The target is riboflavin kinase from Eremothecium gossypii, the enzyme that converts riboflavin to flavin mononucleotide.

Target sequence: MARRPVDIPIPASPVQPFPILTEYVDIVAGFGRGSAELGIPTANVPIEQLPSEVNEMATGVYFGWARLRPNMDQEAQVHHRNDGSEVIYNFGSKLSETERGVFPIVLSVGWNPFYNNSKKTVELHILNDFEEDFYGAKIKFSFLGYIRPELNYTTKEALIEDIHTDIKIASEVLHTEPYSSLKNQL

Starting nanobody sequence: QLQLVESGGGLVQAGGSMRLSCAASGSSSNDIMGWHRQAPGKQRELVAAIAGDLTHYDDSVKGRFTISRDNTKNTVYLQMNSLKVEDTAVYYCARMSGFFLIADYWGQGTQVTVSS

This is the structural model for those sequences.
């Protein structure tokens, strides 16, 4: 049974290599149907568009800030995931002005076993309720700190419980200085 | 409603072969499906997974086990060859999320016992 480490302290301020800021990068469909069916929707971003430091980061859960932007040059498209399911890329055309604000995130750096762990995956859970999907939109975000290592779960309930704990930690830390002020870098 | 029913387990001698079946009524050809196993006193572990044309295997079973799917029968198979005593476990069929391959539906399991 996977166990969350009891005491991983969050530093009072970001420590090297943090903060790590991204450019606006693409939101893409994940490998298969995502965590929305688990009540924890995530956005996927391609690691090749992220700073090279991300390749050196430990797998695990991180926190930071993010903002979305529509990709105004794109018409809606139908794409297919690796499992063959259809995904509609609206390129963020439905994002409201409020939904383009800066929000807390919890994000995961992991491996995709179907690619023999040759390529890391980066998935973000944005702490906001969005009206529509936004595949093909742009996202700019930061890594500000490490929460925990990657764990193996045998039940979805255990995974969901740990993700809610991650969200609580991220929310509490991000509302303290200097973490709160770092949202202004986006 | 998705229902997963495993069959095909039993007793087999080391070095032998066995094929497990998972009847996955209510599943879609787009579902990620997998086989997990739980040995006595151990945590349940992913053994093999299939997503469209892609497969994944735990290192301990690579070259010996093959996962496959027959979408016309809504059935997922695990062909197990060159069985070892350490393969003894309850084997579970699962539907898995693309989110870190966490299982969101489980079958009731089928016992595989490998005797020396």
């Amino acid at each position: 049974m996977a166990r969350r480490p009891v005491d991983i302290p969050i530093p009072a301020s970001p420590v090297q290599p943090f903060p790590i800021l991204t450019e606006y990068v693409d939101i893409v469909a994940g490998f298969g149907r995502g965590s929305a069916e688990l009540g924890i929707p995530t956005a996927n971003v391609p690691i090749e568009q992220l700073p090279s430091e991300v390749n050196e980061m430990a797998t695990g859960v991180y926190f930071g800030w993010a903002r979305l932007r529509p990709n105004m040059d794109q018409e809606a498209q139908v794409h297919h995931r690796n499992d063959g399911s259809e995904v509609i890329y609206n390129f963020g055309s439905k994002l409201s002005e409020t939904e383009r604000g800066v929000f807390p995130i919890v994000l995961s750096v992991g491996w995709n076993p179907f690619y023999n762990n040759s390529k890391k995956t980066v998935e973000l859970h944005i702490l906001n309720d969005f009206e529509e999907d936004f595949y093909g939109a742009k996202i700019k975000f930061s890594f500000l700190g490490y929460i925990r290592p990657e764990l193996n779960y045998t039940t979805k309930e255990a995974l969901i419980e740990d993700i809610h704990t991650d969200i609580k930690i991220a929310s509490e830390v991000l509302h303290t200085e200097p973490y709160s002020s770092l949202k202004n870098q986006l | 409603q998705l229902q997963l029913v495993e069959s095909g387990g039993g007793l087999v001698q080391a070095g032998g072969s066995m094929r497990l079946s998972c009847a996955a009524s209510g599943s879609s050809s787009n579902d990620i499906m997998g086989w997990h196993r739980q040995a006595p006193g151990k945590q349940r572990e992913l053994v093999a997974a299939i997503a469209g044309d892609l497969t994944h295997y735990d290192d301990s079973v690579k070259g010996r086990f093959t996962i496959s799917r027959d979408n016309t029968k809504n059935t997922v198979y695990l062909q197990m060859n060159s069985l070892k005593v350490e393969d003894t476990a309850v084997y579970y069929c699962a539907r898995m999320s693309g989110f870190f391959l966490i299982a969101d539906y489980w079958g009731q399991g089928t016992q595989v016992t490998v005797s020396s």

The site on the target combines hydrophobic loop residues (Phe31, Pro113, Phe114), a polar, acidic patch (Ser108, Thr121, Glu123, Glu150) and a stretch running from loop into helix (Tyr153 to Leu159). Numbering is sequential along each chain rather than by an antibody scheme. All structures and binding effects here are computed, so experiments might show something different.

The first mutant changes the binder's Thr55 to Val in CDR2, where threonine only grazes target Phe114. The predicted effect is neutral. Valine is just as peripheral, and the starting sequence remains the working design.

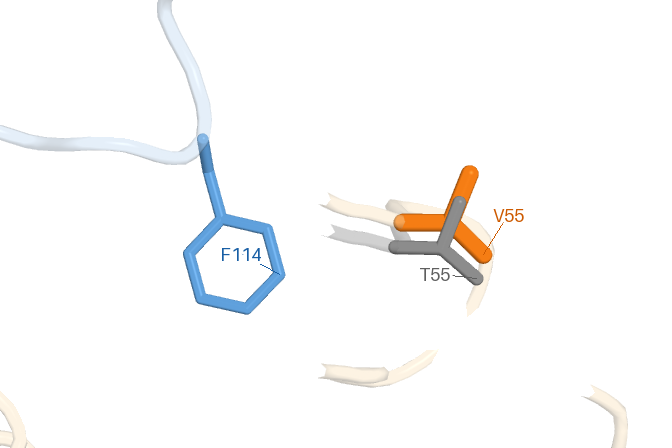
Thr55 to Val beside target Phe114, with the old side chain gray, the new one orange and target residues blue. Dashes in these pictures mark polar contacts in a single prediction; the text goes by what most predictions agree on, which may be fewer bonds.

The next mutant pairs Leu54 to Ile with His56 to Lys in CDR2. Leu54 rests against target Phe31 and Phe114, while His56 touches Pro113 and Phe114 and hydrogen-bonds to the Pro113 backbone. The calculation strongly disfavors the pair. No reliable pose emerges, though altered branching and a new charge may fit these hydrophobic loops poorly.

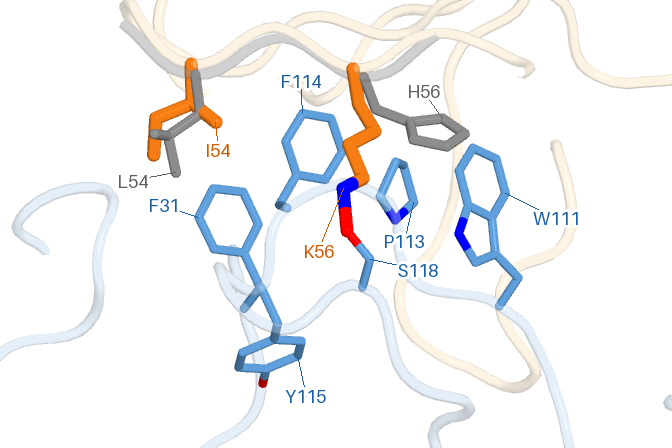
Leu54 to Ile and His56 to Lys near target Phe31, Pro113 and Phe114, with the old binder overlaid on the new pose.

Ile50 to Met, Arg95 to Asp and Phe99 to Ser come together. Ile50 brushes target Phe114, Arg95 sits near the like-charged Arg33, and Phe99 in CDR3 contacts Ser35, Thr42, Glu123, Leu159 and Ile163. The predicted effect is negative. The binder cannot be placed with confidence, but losing the large ring may outweigh any relief of charge repulsion.

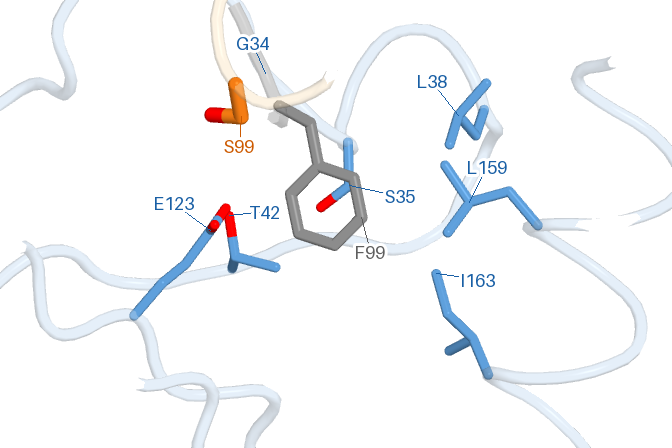
Phe99 to Ser among target Ser35, Thr42, Glu123 and Leu159.

Phe100 to Arg replaces a CDR3 ring lying against target Ser108. It is slightly favored by the calculation and enters the working design. Arginine hydrogen-bonds to the side chains and backbones of Ser108 and Thr121 and forms salt bridges with Glu123 and Glu150. A positive hydrogen-bond donor probably suits this acidic patch better than a nonpolar ring.

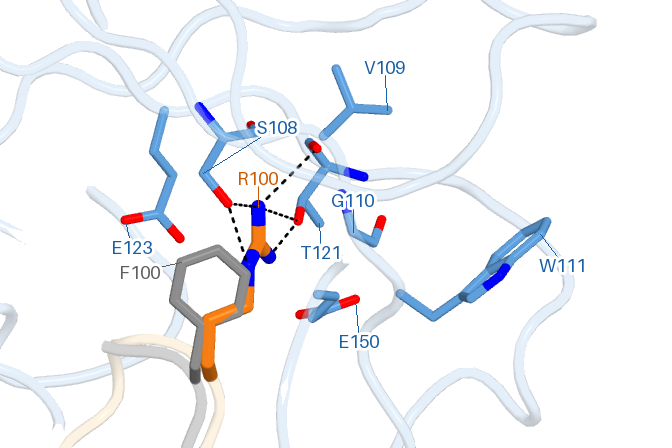
Phe100 to Arg with target Ser108, Thr121, Glu123 and Glu150.

Another mutant combines Ala51 to Gly, Ser97 to Phe and Arg100 to Phe. Ala51 touches target Phe31 and Phe114, Ser97 skims Arg33 to Ser35 and Leu38, and Arg100 holds the acidic patch. The predicted effect is strongly negative, with no dependable pose. Since Arg100 brought only a slight gain, glycine's flexibility or the bulk at position 97 probably contributes.

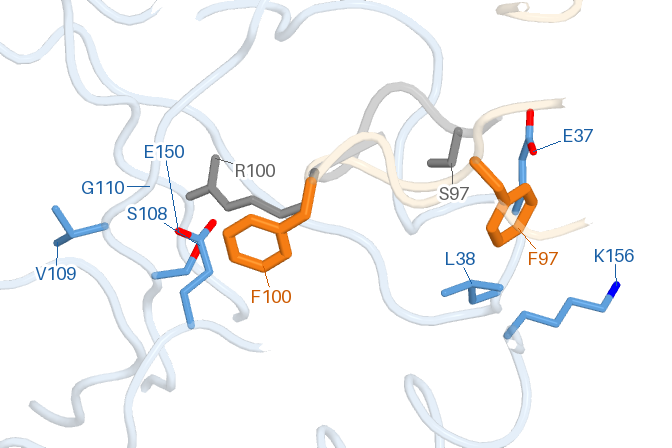
Ser97 to Phe and Arg100 to Phe near target Glu37, Leu38, Ser108 and Glu150.

Ala51 to Asn accompanies Phe99 to Arg. The alanine lies against target Phe31 and Phe114, the ring against Ser35, Thr42, Glu123 and Leu159. The calculation is indifferent, so neither is kept. Asn51 preserves the aromatic contacts, and in a shifted pose Arg99 reaches both glutamates of the acidic patch. Binder Ile32, Leu54 and Arg100 each lose contact with part of the site, perhaps cancelling that gain.

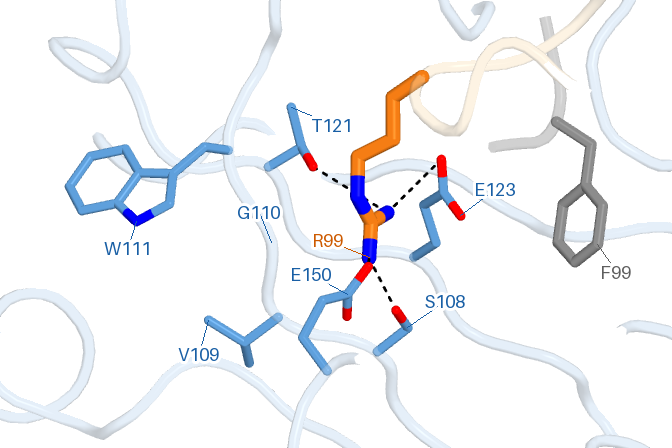
Phe99 to Arg near target Ser108, Glu123 and Glu150, with the old binder overlaid on the new pose.

His56 to Asp and Arg95 to Tyr replace the histidine bonded to target Pro113 and an arginine that now just reaches Glu37. This mutant is strongly disfavored by the calculation. Its pose is uncertain, but a charge beside Pro113 and Phe114 may again be costly, since charged groups resist losing their surrounding water.

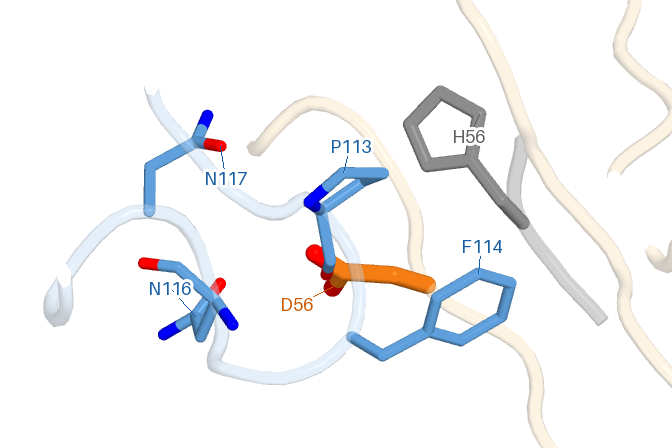
His56 to Asp beside target Pro113, Phe114 and Asn116.

His56 to Val alone alters the same contact with target Pro113 and Phe114. The prediction hardly moves, and histidine stays. Valine keeps the packing without the hydrogen bond, suggesting that this bond is dispensable, although contacts elsewhere also change.

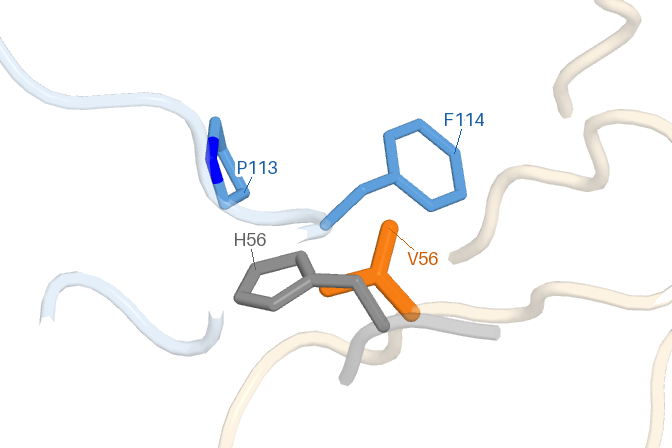
His56 to Val against target Pro113 and Phe114.

Ser97 to Leu is tried with Phe99 to Arg. Ser97 makes only glancing contacts, while Phe99 still touches target Ser35, Thr42, Glu123 and Leu159. The predicted effect is positive, and both join the working design. The pose shifts, and Arg99 forms salt bridges with Glu123 and Glu150 and hydrogen bonds with Ser108, Thr121 and the Trp111 backbone. Binder Arg100 gives up its backbone bonds but gains target Leu159, while Leu97 lightly meets Glu37, Leu38 and Lys156. Because Arg99 was neutral alongside Asn51, its value seems to depend on the accompanying replacement.

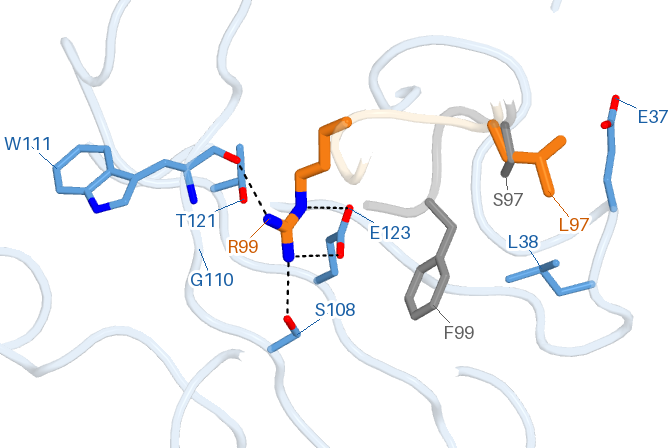
Ser97 to Leu and Phe99 to Arg near target Leu38, Ser108 and Glu123, with the old binder overlaid on the new pose.

Next come Ile50 to Phe, Leu54 to Phe and Arg99 to Lys. Ile50 grazes target Phe114, Leu54 contacts Phe31, Phe114 and Tyr115, and Arg99 spans the acidic patch. The calculation strongly disfavors the combination. Both new rings preserve the earlier contacts, but lysine, while holding Thr121 and Glu123, loses Ser108, Trp111 and Glu150. Its single amine probably cannot replace arginine's broad guanidinium group, though the rings may also contribute.

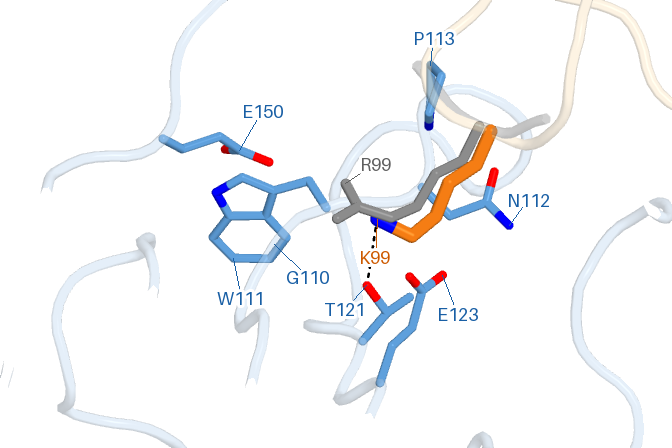
Arg99 to Lys with target Trp111, Thr121, Glu123 and Glu150.

Asn30 to Thr changes a CDR1 residue resting on target Asp83 and Gly84. The predicted effect is negative. Threonine scarcely reaches that loop, and binder Arg100 loses its salt bridge to target Glu150. Asparagine's longer reach may help seat the binder.

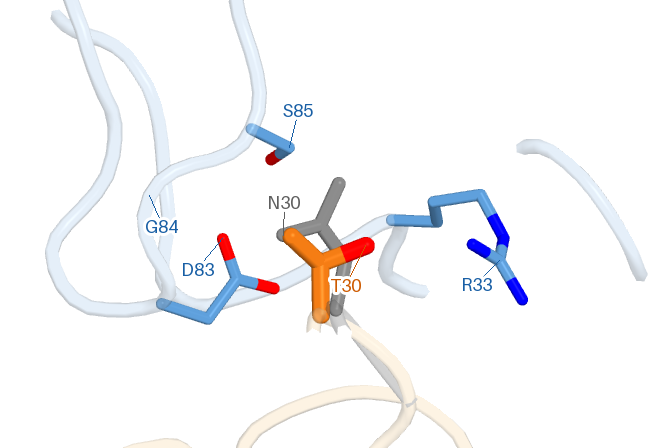
Asn30 to Thr near target Asp83, Gly84 and Ser85.

Ala51 to Asn is now combined with Ile102 to Val and Ala103 to Pro. Ala51 touches target Phe31 and Phe114; in CDR3, Ile102 contacts Tyr153, Thr155, Lys156 and Leu159, and Ala103 has no consistent partner. The calculation favors this mutant, which becomes the working design. Asn51 adds a hydrogen bond to target Asn82, Val102 keeps isoleucine's contacts, and Pro103 meets Thr154 and forms a backbone hydrogen bond with Lys156. Binder Asp104 and Trp106 also gain contacts along this stretch. Proline may steady the loop, but no replacement is isolated here.

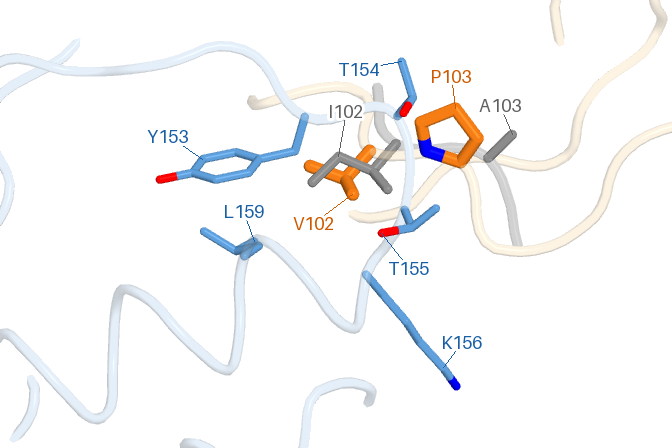
Ile102 to Val and Ala103 to Pro along target Tyr153, Thr154, Thr155 and Lys156.

Leu54 to Val, Arg99 to Tyr and Arg100 to Lys follow. Leu54 touches target Phe31, Asn82, Phe114 and Tyr115, and both arginines pair with Glu123 and Glu150. The predicted effect is strongly negative. Valine retains only Phe114, and tyrosine lies roughly where Phe99 did, while Lys100 keeps the salt bridges. Reduced packing at 54 and the lost polar network at 99 are plausible causes.

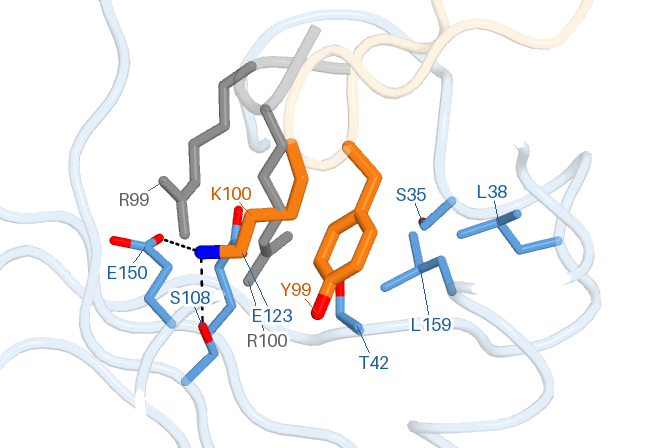
Arg99 to Tyr and Arg100 to Lys near target Glu123, Glu150 and Leu159, with the old binder overlaid on the new pose.

His56 to Tyr and Arg100 to Trp replace the histidine on target Pro113 and Phe114 and the arginine bonded to Ser108, Glu123 and Glu150. The pair is disfavored by the calculation. Tyrosine packs without the hydrogen bond, and tryptophan lies against Ser35, Leu38 and Leu159. Since Val56 shed that same bond without penalty, the missing salt bridges are the likelier cause.

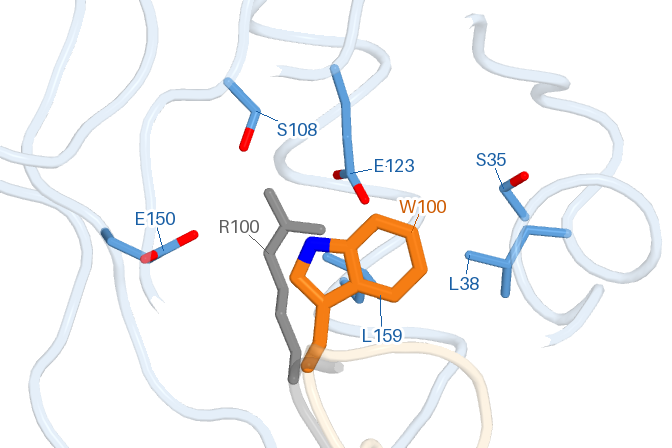
Arg100 to Trp among target Leu38, Glu123, Glu150 and Leu159.

The best design carries Ala51 to Asn, Ser97 to Leu, Phe99 to Arg, Phe100 to Arg, Ile102 to Val and Ala103 to Pro. The calculation strongly favors it over the start, with moderate confidence in the modelled interface.

Final sequence: QLQLVESGGGLVQAGGSMRLSCAASGSSSNDIMGWHRQAPGKQRELVAAINGDLTHYDDSVKGRFTISRDNTKNTVYLQMNSLKVEDTAVYYCARMLGRRLVPDYWGQGTQVTVSS

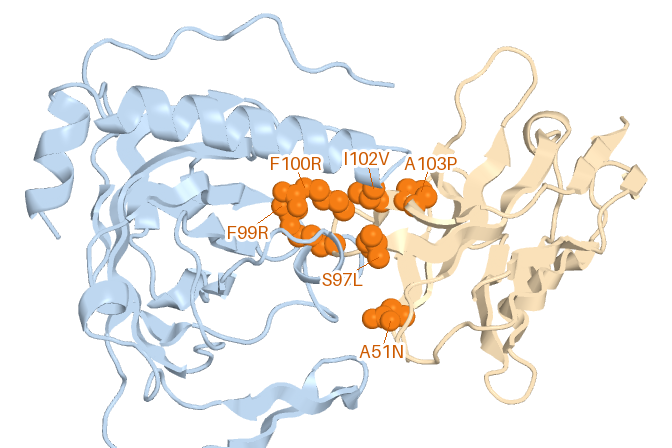
The final complex, with the target pale blue, the binder pale orange and the replaced side chains as orange spheres.

Against this target, the predictions favor arginines at binder positions 99 and 100, supplying charge and hydrogen bonds around target Glu123 and Glu150. They favor covering target Phe31, Pro113 and Phe114 with uncharged side chains: Ile32, Asn51, Leu54, Leu101 and histidine or valine at 56. Binder Leu97, Val102, Pro103 and Trp106 line the target stretch from Tyr153 to Leu159, while Asn30 reaches target Asp83. They argue against threonine at 30 and, on the less certain evidence of combined replacements, against a charge at 56, a beta-branched residue at 54, or giving up either arginine.